# Minibinder design against a thioredoxin-dependent peroxiredoxin

The binder covers a surface of thioredoxin-dependent peroxiredoxin made up of the start of a helix, neighbouring strands and the loops around them. This surface mixes exposed hydrophobic side chains with lysines and arginines. The binder is a helical protein of 71 residues. All structures and binding outcomes here are predictions, with no experimental measurements behind them.

Target sequence: MPLIEPGRKAPAFTLKDQHGTPHRLSDYAGRDVVLFFYPKDSTPGCTTEACGFEAARARFARHKAVVLGISILDEASKAKFADKHGLTFPLLADADHAVAEKYGVWQEKSLYGRKFMGIARTTYLIGGDGTVRQRWDTVKVKTHAEDVLGTLG

Starting binder sequence: QEEKKEEYLDMAYDAFFGVLYYSKNHSVDEAIEIVKDIYEGIMKDEEIDEETKQEVRKEYEEAIKELKARQ

Co-folded model of the target and the binder:
């Protein structure tokens, strides 16, 4: 599946967060959604990224924007990640990588000549009308939340 | 330096995790070989500092332990 281009409708989804609460993309109609895909719970870079979004959460809310993290692994893994780092925004469990596939971020990767599947670190800004407004393919985890926040207006 | 360390750690974790969770239909021996090859590549990379290599080794050992537990 290709990455979703700005101007196109964001694929629909229903996924449970770290508390077992279901989230549908349509639940957020009327608000901007920052949907960030990260490779794996609790790794250093994913932690830095998620904590950056947590630190900026009130500022996103002031712009009527909701932050949702999404990755593979189950709800229990999300709960452990959230509890350890004080993350309060929803972490969505895409355990079968089906939503990652719809968004084009379930990709073949290579390291030292060996291939494996994983999530490409990618963020989508989805407008209140369900349309992708912007996509970040290259993420500097230490500044990413500020970079995204700077585009909200 | 800290950004490079985080980048290398995420790459290693992503690779070990990808093999661990998305190779369940491969033989355990095949999965171990892939994890080992990636690990050895990291250990031979002179751009990666020793502290980072030490952390990768811990993750490698956990991945191998989990794979062997599936036998």
């Amino acid at each position: 599946m290709p990455l979703i281009e700005p101007g196109r409708k964001a694929p629909a989804f229903t996924l449970k967060d770290q508390h077992g609460t279901p989230h549908r993309l349509s639940d957020y109609a009327g608000r901007d959604v920052v949907l960030f895909f990260y490779p794996k719970d609790s790794t250093p870079g994913c932690t830095t990224e998620a904590c950056g979004f947590e630190a900026a959460r009130a500022r996103f809310a002031r712009h009527k924007a909701v932050v949702l993290g999404i990755s593979i692994l189950d709800e229990a893994s999300k709960a452990k990640f959230a509890d350890k780092h004080g993350l309060t925004f929803p972490l969505l469990a895409d355990a079968d990588h089906a939503v990652a596939e719809k968004y084009g971020v379930w990709q073949e990767k290579s390291l030292y000549g060996r291939k494996f599947m994983g999530i490409a670190r990618t963020t989508y800004l989805i407008g209140g009308d369900g349309t992708v407004r912007q996509r970040w393919d290259t993420v500097k985890v230490k500044t990413h939340a500020e970079d995204v926040l700077g585009t909200l207006g | 330096q800290e950004e490079k360390k985080e980048e290398y750690l995420d790459m290693a974790y992503d690779a070990f995790f990808g093999v661990l969770y998305y190779s369940k239909n491969h033989s355990v021996d095949e999965a171990i070989e892939i994890v080992k090859d990636i690990y050895e590549g990291i250990m031979k990379d002179e751009e990666i500092d020793e502290e980072t290599k030490q952390e990768v080794r811990k993750e490698y050992e956990e991945a191998i332990k989990e794979l062997k537990a599936r036998q």

In the starting model, binder helix 1 runs past target T43, P44 and G45 and on toward target I72, L73 and W106. Binder helix 2 and the following loop meet target L111, Y112 and R114. Each mutant is built from and compared with the parent sequence, meaning the best design up to that point. Mutations are always in the binder, and target residues are labelled as such.

## 1. D14→E

Incorporating D14→E is predicted to boost affinity. The aspartate, on helix 1, forms a salt bridge with target K109. Glutamate keeps that bridge and also reaches target P39, so its extra methylene probably lets the same charge fit the site better. E14 is carried forward.

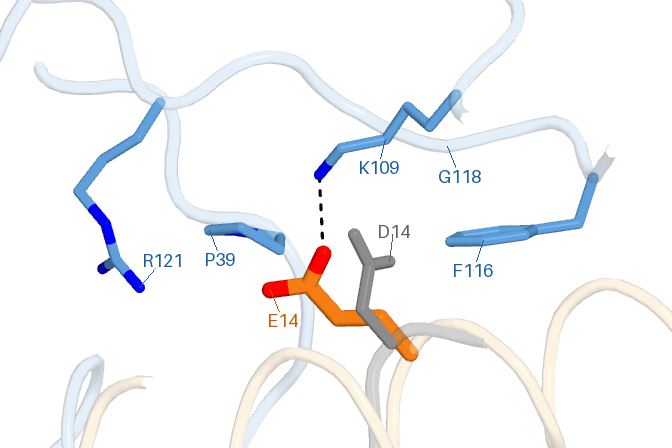
D14→E, with the old side chain in gray, the new one in orange, and target residues including P39, K109 and F116 in blue. Throughout, dashed lines are the polar contacts of just the one model drawn; the text counts only contacts that most of the models share.

## 2. E6→L/Y13→K/Y22→K

The E6→L/Y13→K/Y22→K mutant is predicted to bind more loosely than the parent sequence. L6 stays against target P44 but cannot hydrogen-bond to target T48, and K13 keeps the tyrosine's contacts with target T43 and P44. K22 gives up the ring's contacts with target I72, H97 and W106, although binder Y21 gains contacts nearby. Losing that ring is a plausible cause, but the three helix 1 mutations are not separated.

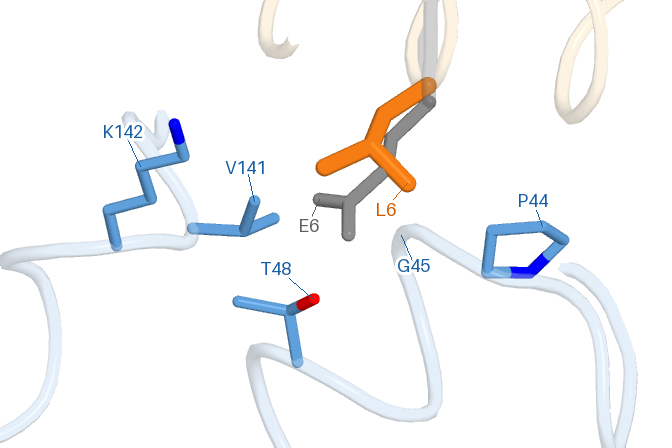
E6→L beside target P44, T48 and K142.

## 3. D10→E

Against the target, the D10→E form is predicted to perform far worse than the parent sequence. D10, on helix 1, hydrogen-bonds to target T43 and the backbone of target G45 and C46, and pairs with target R121. Glutamate retains most of this but loses the bond to C46, while binder E6 and L9 come away from target P44. The longer side chain appears to push this end of the helix off the surface.

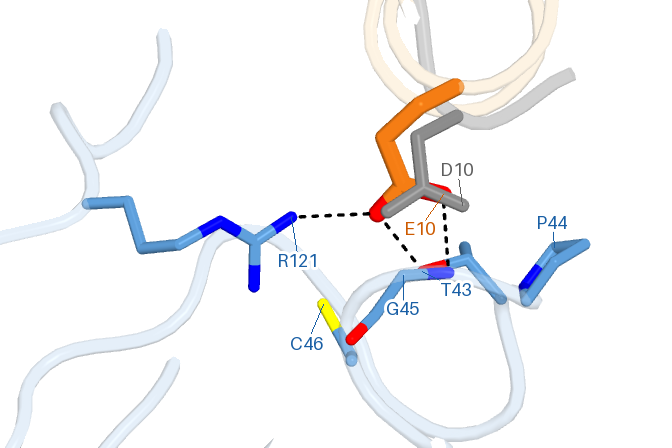
D10→E with target T43, G45, C46 and R121.

## 4. G41→K

The G41→K substitution reduces predicted affinity. G41, on helix 2, only grazes target Y112, whereas lysine lies against it, and binder A15 gains contact with target L111. These added contacts do not explain the decline.

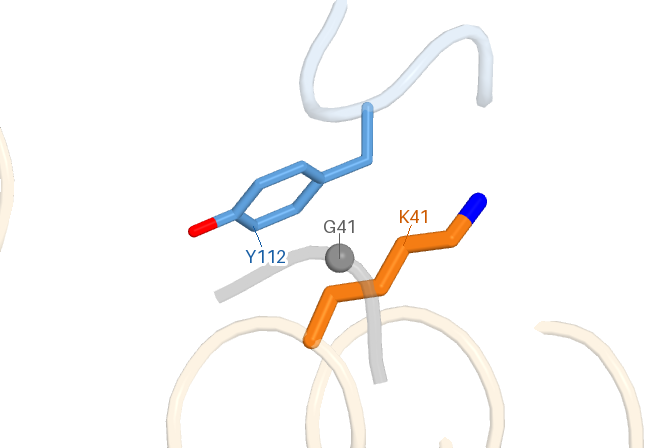
G41→K next to target Y112.

## 5. E3→D

Incorporating E3→D is expected to leave affinity about the same. E3, near the start of helix 1, brushes target K140 and V141, while aspartate forms a salt bridge with target K142. An ion pair at the edge of the interface may gain little because water competes for both charges. The parent sequence keeps E3.

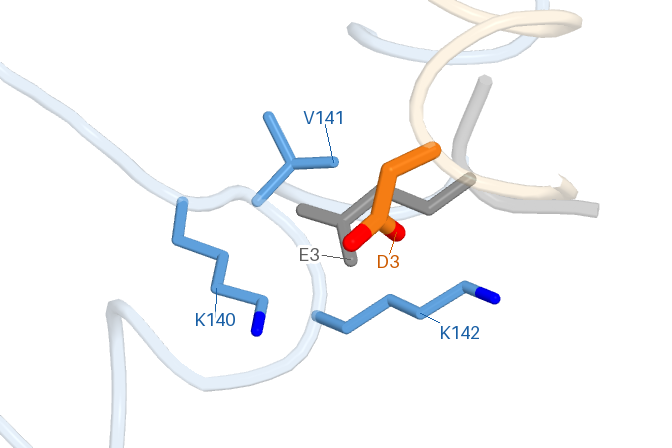
E3→D near target K140, V141 and K142.

## 6. E6→D/I38→V/I42→V

With E6→D/I38→V/I42→V, modelled binding is looser than for the parent sequence. D6 still meets target P44 but loses the hydrogen bond to target T48. On helix 2, V38 remains against target L111 and R114, and V42 against target Y112. Each side chain is one carbon smaller, which may leave a less snug fit, though no single mutation can be blamed.

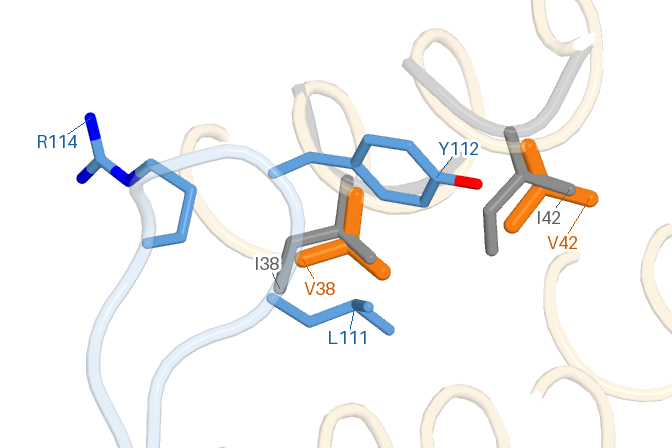
I38→V/I42→V with target L111, Y112 and R114.

## 7. Y13→R/G41→A/D45→Y

The Y13→R/G41→A/D45→Y form performs far worse than the parent sequence in the prediction. R13 touches target T43 but no longer P44. In the loop after helix 2, Y45 loses the aspartate's hydrogen bond to target Y112 and finds no lasting partner. Binder A41 and Y8 gain contact with target Y112, but binder F17 and Y22 both leave target I72. Together the mutations seem to disturb how helix 1 is seated.

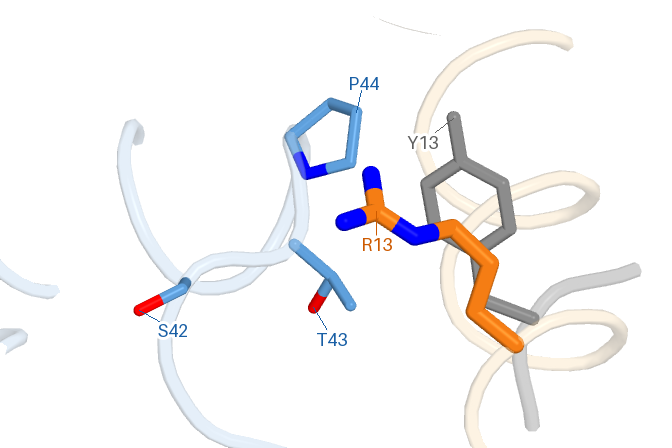
Y13→R beside target S42, T43 and P44.

## 8. E3→D/A15→F/D45→W

The E3→D/A15→F/D45→W combination sharply reduces predicted affinity. The mutant cannot be placed reliably on the target, so its contacts are unknown. In the parent sequence, A15 on helix 1 sits against target F116, and D45 hydrogen-bonds to target Y112. Since E3→D alone is neutral, suspicion falls on the two bulky aromatics, which may not fit these spaces.

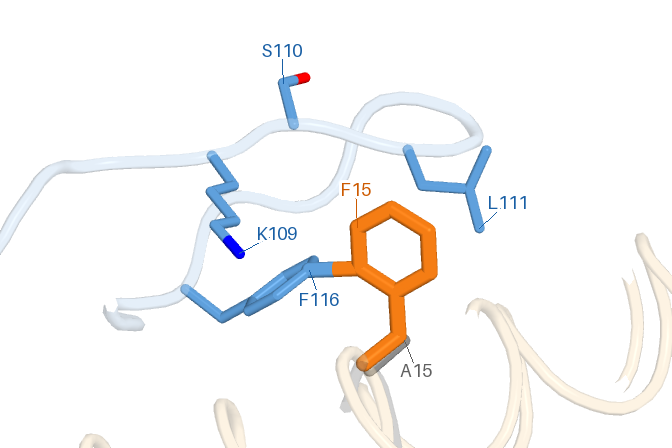
A15→F with target K109, L111 and F116.

## 9. F17→R

Incorporating F17→R is predicted to lower affinity greatly. F17, on helix 1, rests against target K40, I72 and L73. Arginine loses I72, and binder Y22 also parts from target I72 and H97, although binder E14 gains contacts. A positive charge is probably a poor match for a hydrophobic patch bordered by a lysine.

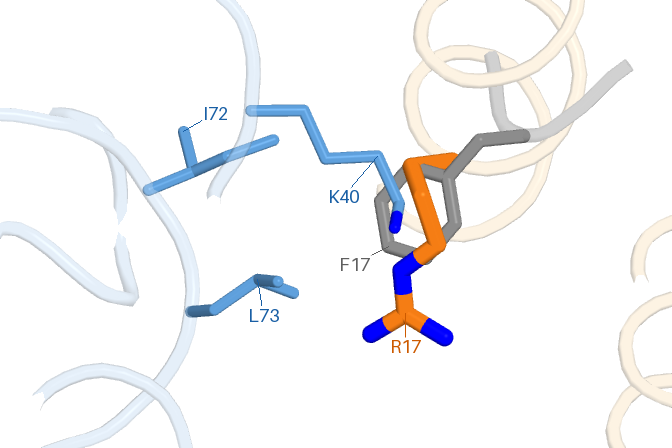
F17→R with target K40, I72 and L73.

## 10. E6→L/E7→N/Y13→M

The E6→L/E7→N/Y13→M mutant is predicted to bind more tightly than the parent sequence. L6 keeps contact with target P44 without the hydrogen bond to target T48. Neither residue at position 7 engages the target consistently. M13 touches target T43 but not P44, which binder D10 now contacts.

The contacts offer no clear reason for the gain, though leucine is a natural neighbour for a nonpolar proline ring. E6→L also appears in mutant 2, so its companions evidently matter. All three mutations are carried forward.

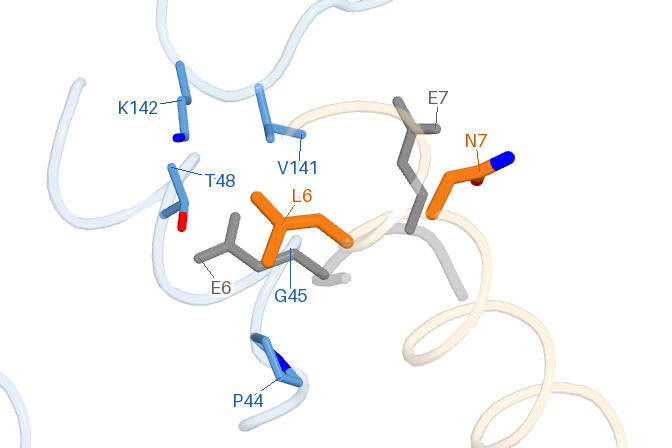
E6→L/E7→N with target P44, T48 and K142.

## 11. M11→L

Against the target, the M11→L form is computed to be on a par with the parent sequence. Both side chains reach from helix 1 to target L111, suggesting that either hydrophobic residue serves. Binder Y8 gains contact with target Y112 without evident benefit, and M11 stays.

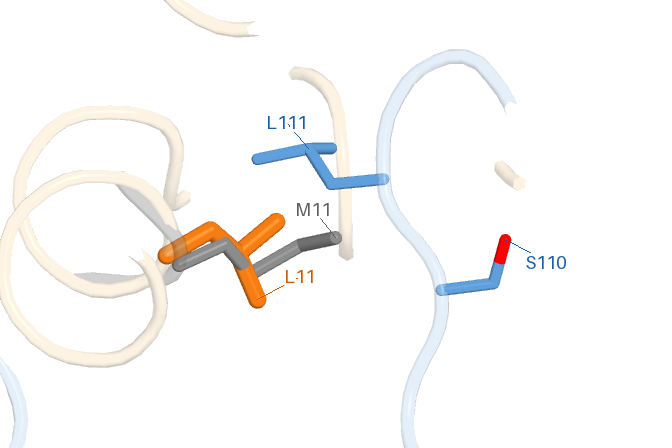
M11→L beside target S110 and L111.

## 12. Y8→F/G18→M/I42→A

The Y8→F/G18→M/I42→A combination enhances predicted affinity. G18, on helix 1, scarcely reaches target F116 and M117, whereas methionine extends to target I72, W106 and F116, and binder Y22 gives up its contact with W106. F8 settles against target Y112, which the smaller A42 still touches. Binder M11 adds contacts with target K109 and F116.

Filling the hydrophobic space beside position 18 is an attractive explanation, and methionine also favors a helix more than glycine does, but no mutant isolates this change. All three mutations are carried forward.

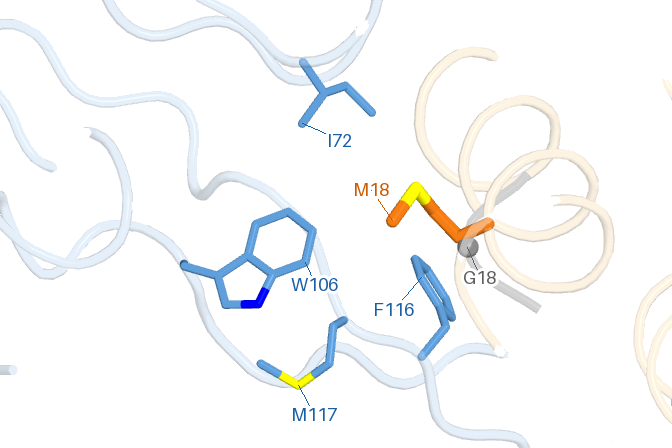
G18→M with target I72, W106, F116 and M117.

## 13. E14→D/I34→L/D37→L

Incorporating E14→D/I34→L/D37→L is expected to reduce affinity substantially. D14 keeps the salt bridge to target K109 but no longer lies along that side chain. On helix 2, L34 and L37 both touch target R114, but the salt bridge from position 37 is gone. Removing that charge pair and reversing the favorable change of mutant 1 may both contribute.

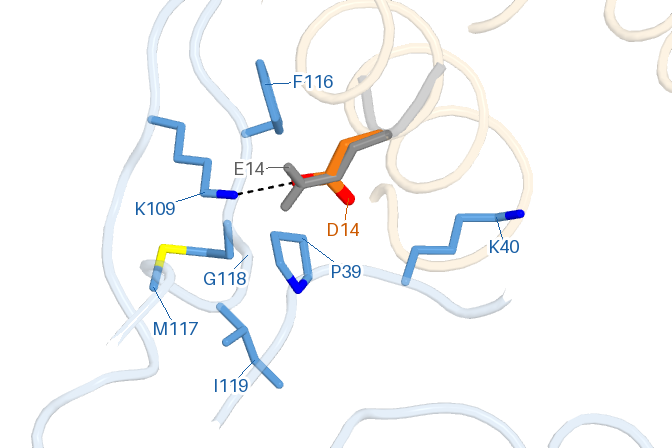
E14→D with target P39, K109 and F116.

## 14. D10→H/F17→L/I34→Q

With D10→H/F17→L/I34→Q, modelled binding is far looser than for the parent sequence. H10 sits against target P39, T43 and G45, but loses the hydrogen bonds to target T43, G45 and C46 and trades the salt bridge with target R121 for a hydrogen bond. L17 still covers target K40 and L73 and adds I72, while Q34 stays on target R114. Given mutant 3, loss of the aspartate is the likeliest cause, although the other mutations may share in it.

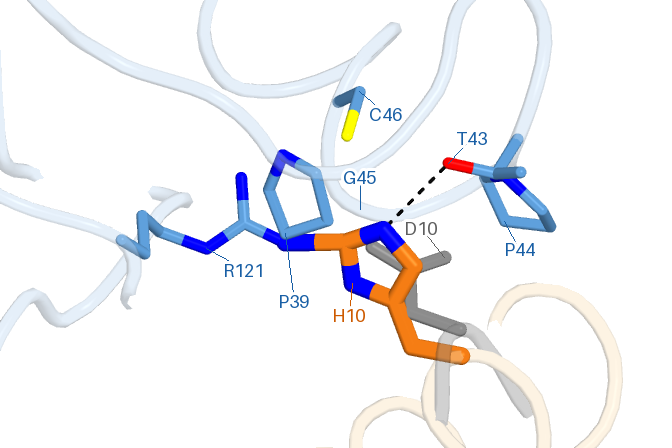
D10→H with target T43, G45, C46 and R121.

## 15. M11→L

In the current background, the M11→L form again performs about as well as the parent sequence in the prediction. Leucine keeps the methionine's contacts with target L111 and F116 but not with target K109, which suggests that this last contact matters little. M11 is retained.

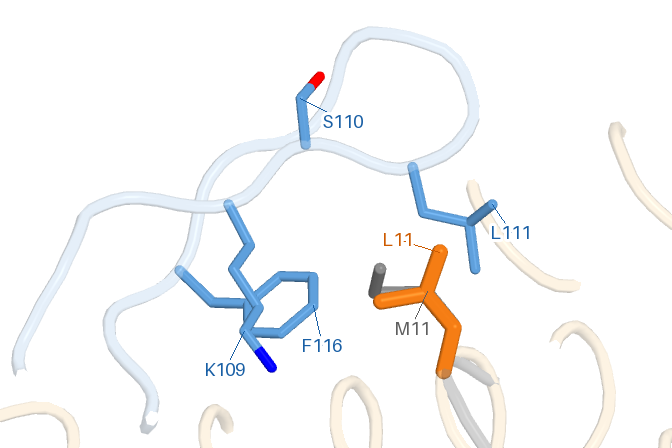
M11→L with target K109, L111 and F116.

## 16. L9→I/Y22→E/I38→A

The L9→I/Y22→E/I38→A combination reduces predicted affinity. I9 preserves the helix 1 contact with target P44. E22 loses the tyrosine's contacts with target I72 and H97 and its hydrogen bond to the backbone of target A95. A38 reaches target R114 but not L111, from which binder M11 also separates. Reduced hydrophobic burial at both sites probably contributes, in keeping with mutants 2 and 6.

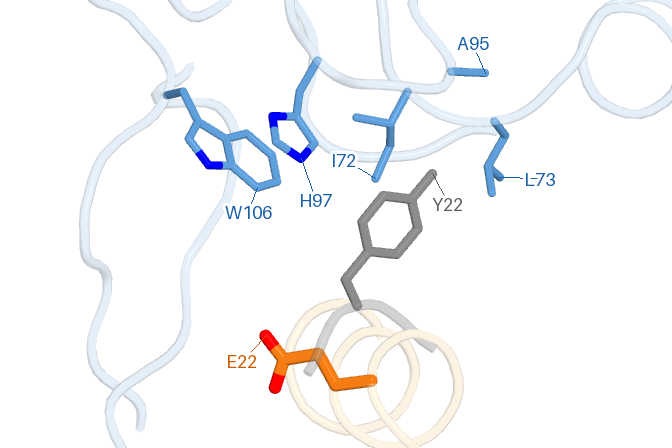
Y22→E with target I72, A95 and H97.

## 17. M11→L/F17→Y/E51→D

Incorporating M11→L/F17→Y/E51→D is not predicted to alter affinity appreciably. L11 again meets target L111 and F116, and Y17 keeps an aromatic ring against target K40 and L73. Position 51, on helix 3, has no lasting contact with the target in either form. These conservative mutations are not carried forward.

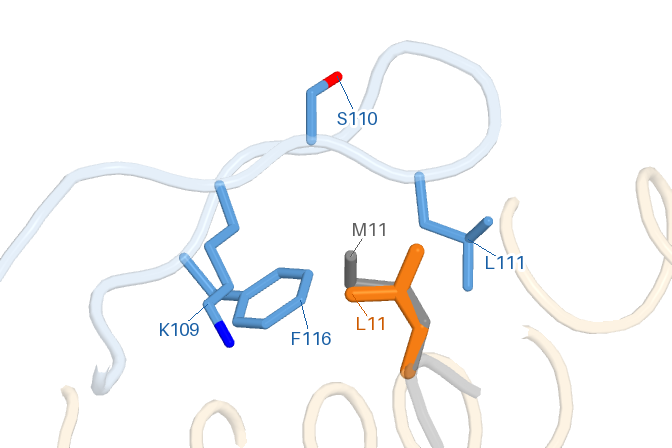
M11→L alongside target K109, S110, L111 and F116.

## Final design

The best design is mutant 12, which differs from the start by E6→L/E7→N/Y8→F/Y13→M/D14→E/G18→M/I42→A. It is predicted to bind far better than the starting design, and its interface is modelled with confidence.

Final binder sequence: QEEKKLNFLDMAMEAFFMVLYYSKNHSVDEAIEIVKDIYEGAMKDEEIDEETKQEVRKEYEEAIKELKARQ

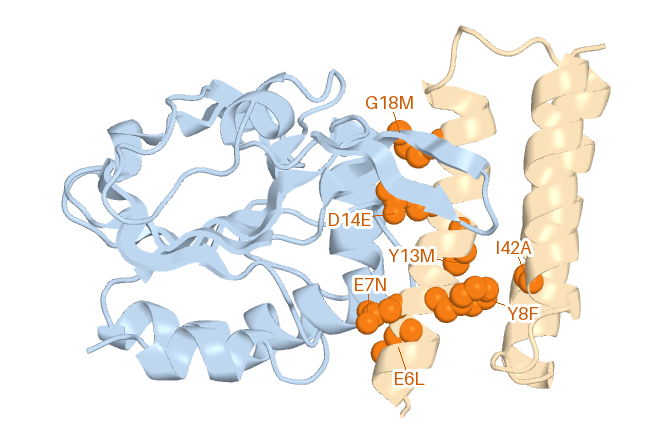
The final complex, with the target in pale blue, the binder in pale orange, and side chains that differ from the start as orange spheres.

## What the predictions favor

The predictions favor acidic side chains of the appropriate length opposite the target's basic residues. Binder position 10 calls for aspartate, which joins target T43, the G45 and C46 backbone, and R121. Position 14 does better with the longer glutamate against target K109. Binder D37 with target R114 and binder D45 with target Y112 also look worth keeping, though that evidence comes from combined mutations.

Around these polar contacts, the models favor hydrophobic coverage. Position 17 takes phenylalanine or tyrosine against target K40 and L73, and position 11 takes methionine or leucine against target L111 and F116. Combined mutants also support binder M18 among target I72, W106 and F116, binder Y22 against target I72 and H97, and binder I38 against target L111. Binder L6, L9 and M13 surround target P44 in the best design.

The clearest changes to avoid are glutamate at 10 and arginine at 17, followed by lysine at 41. Charged residues at 13 or 22 and large aromatics at 15 or 45 appear only in combined mutants with weaker predicted binding, so they also call for caution.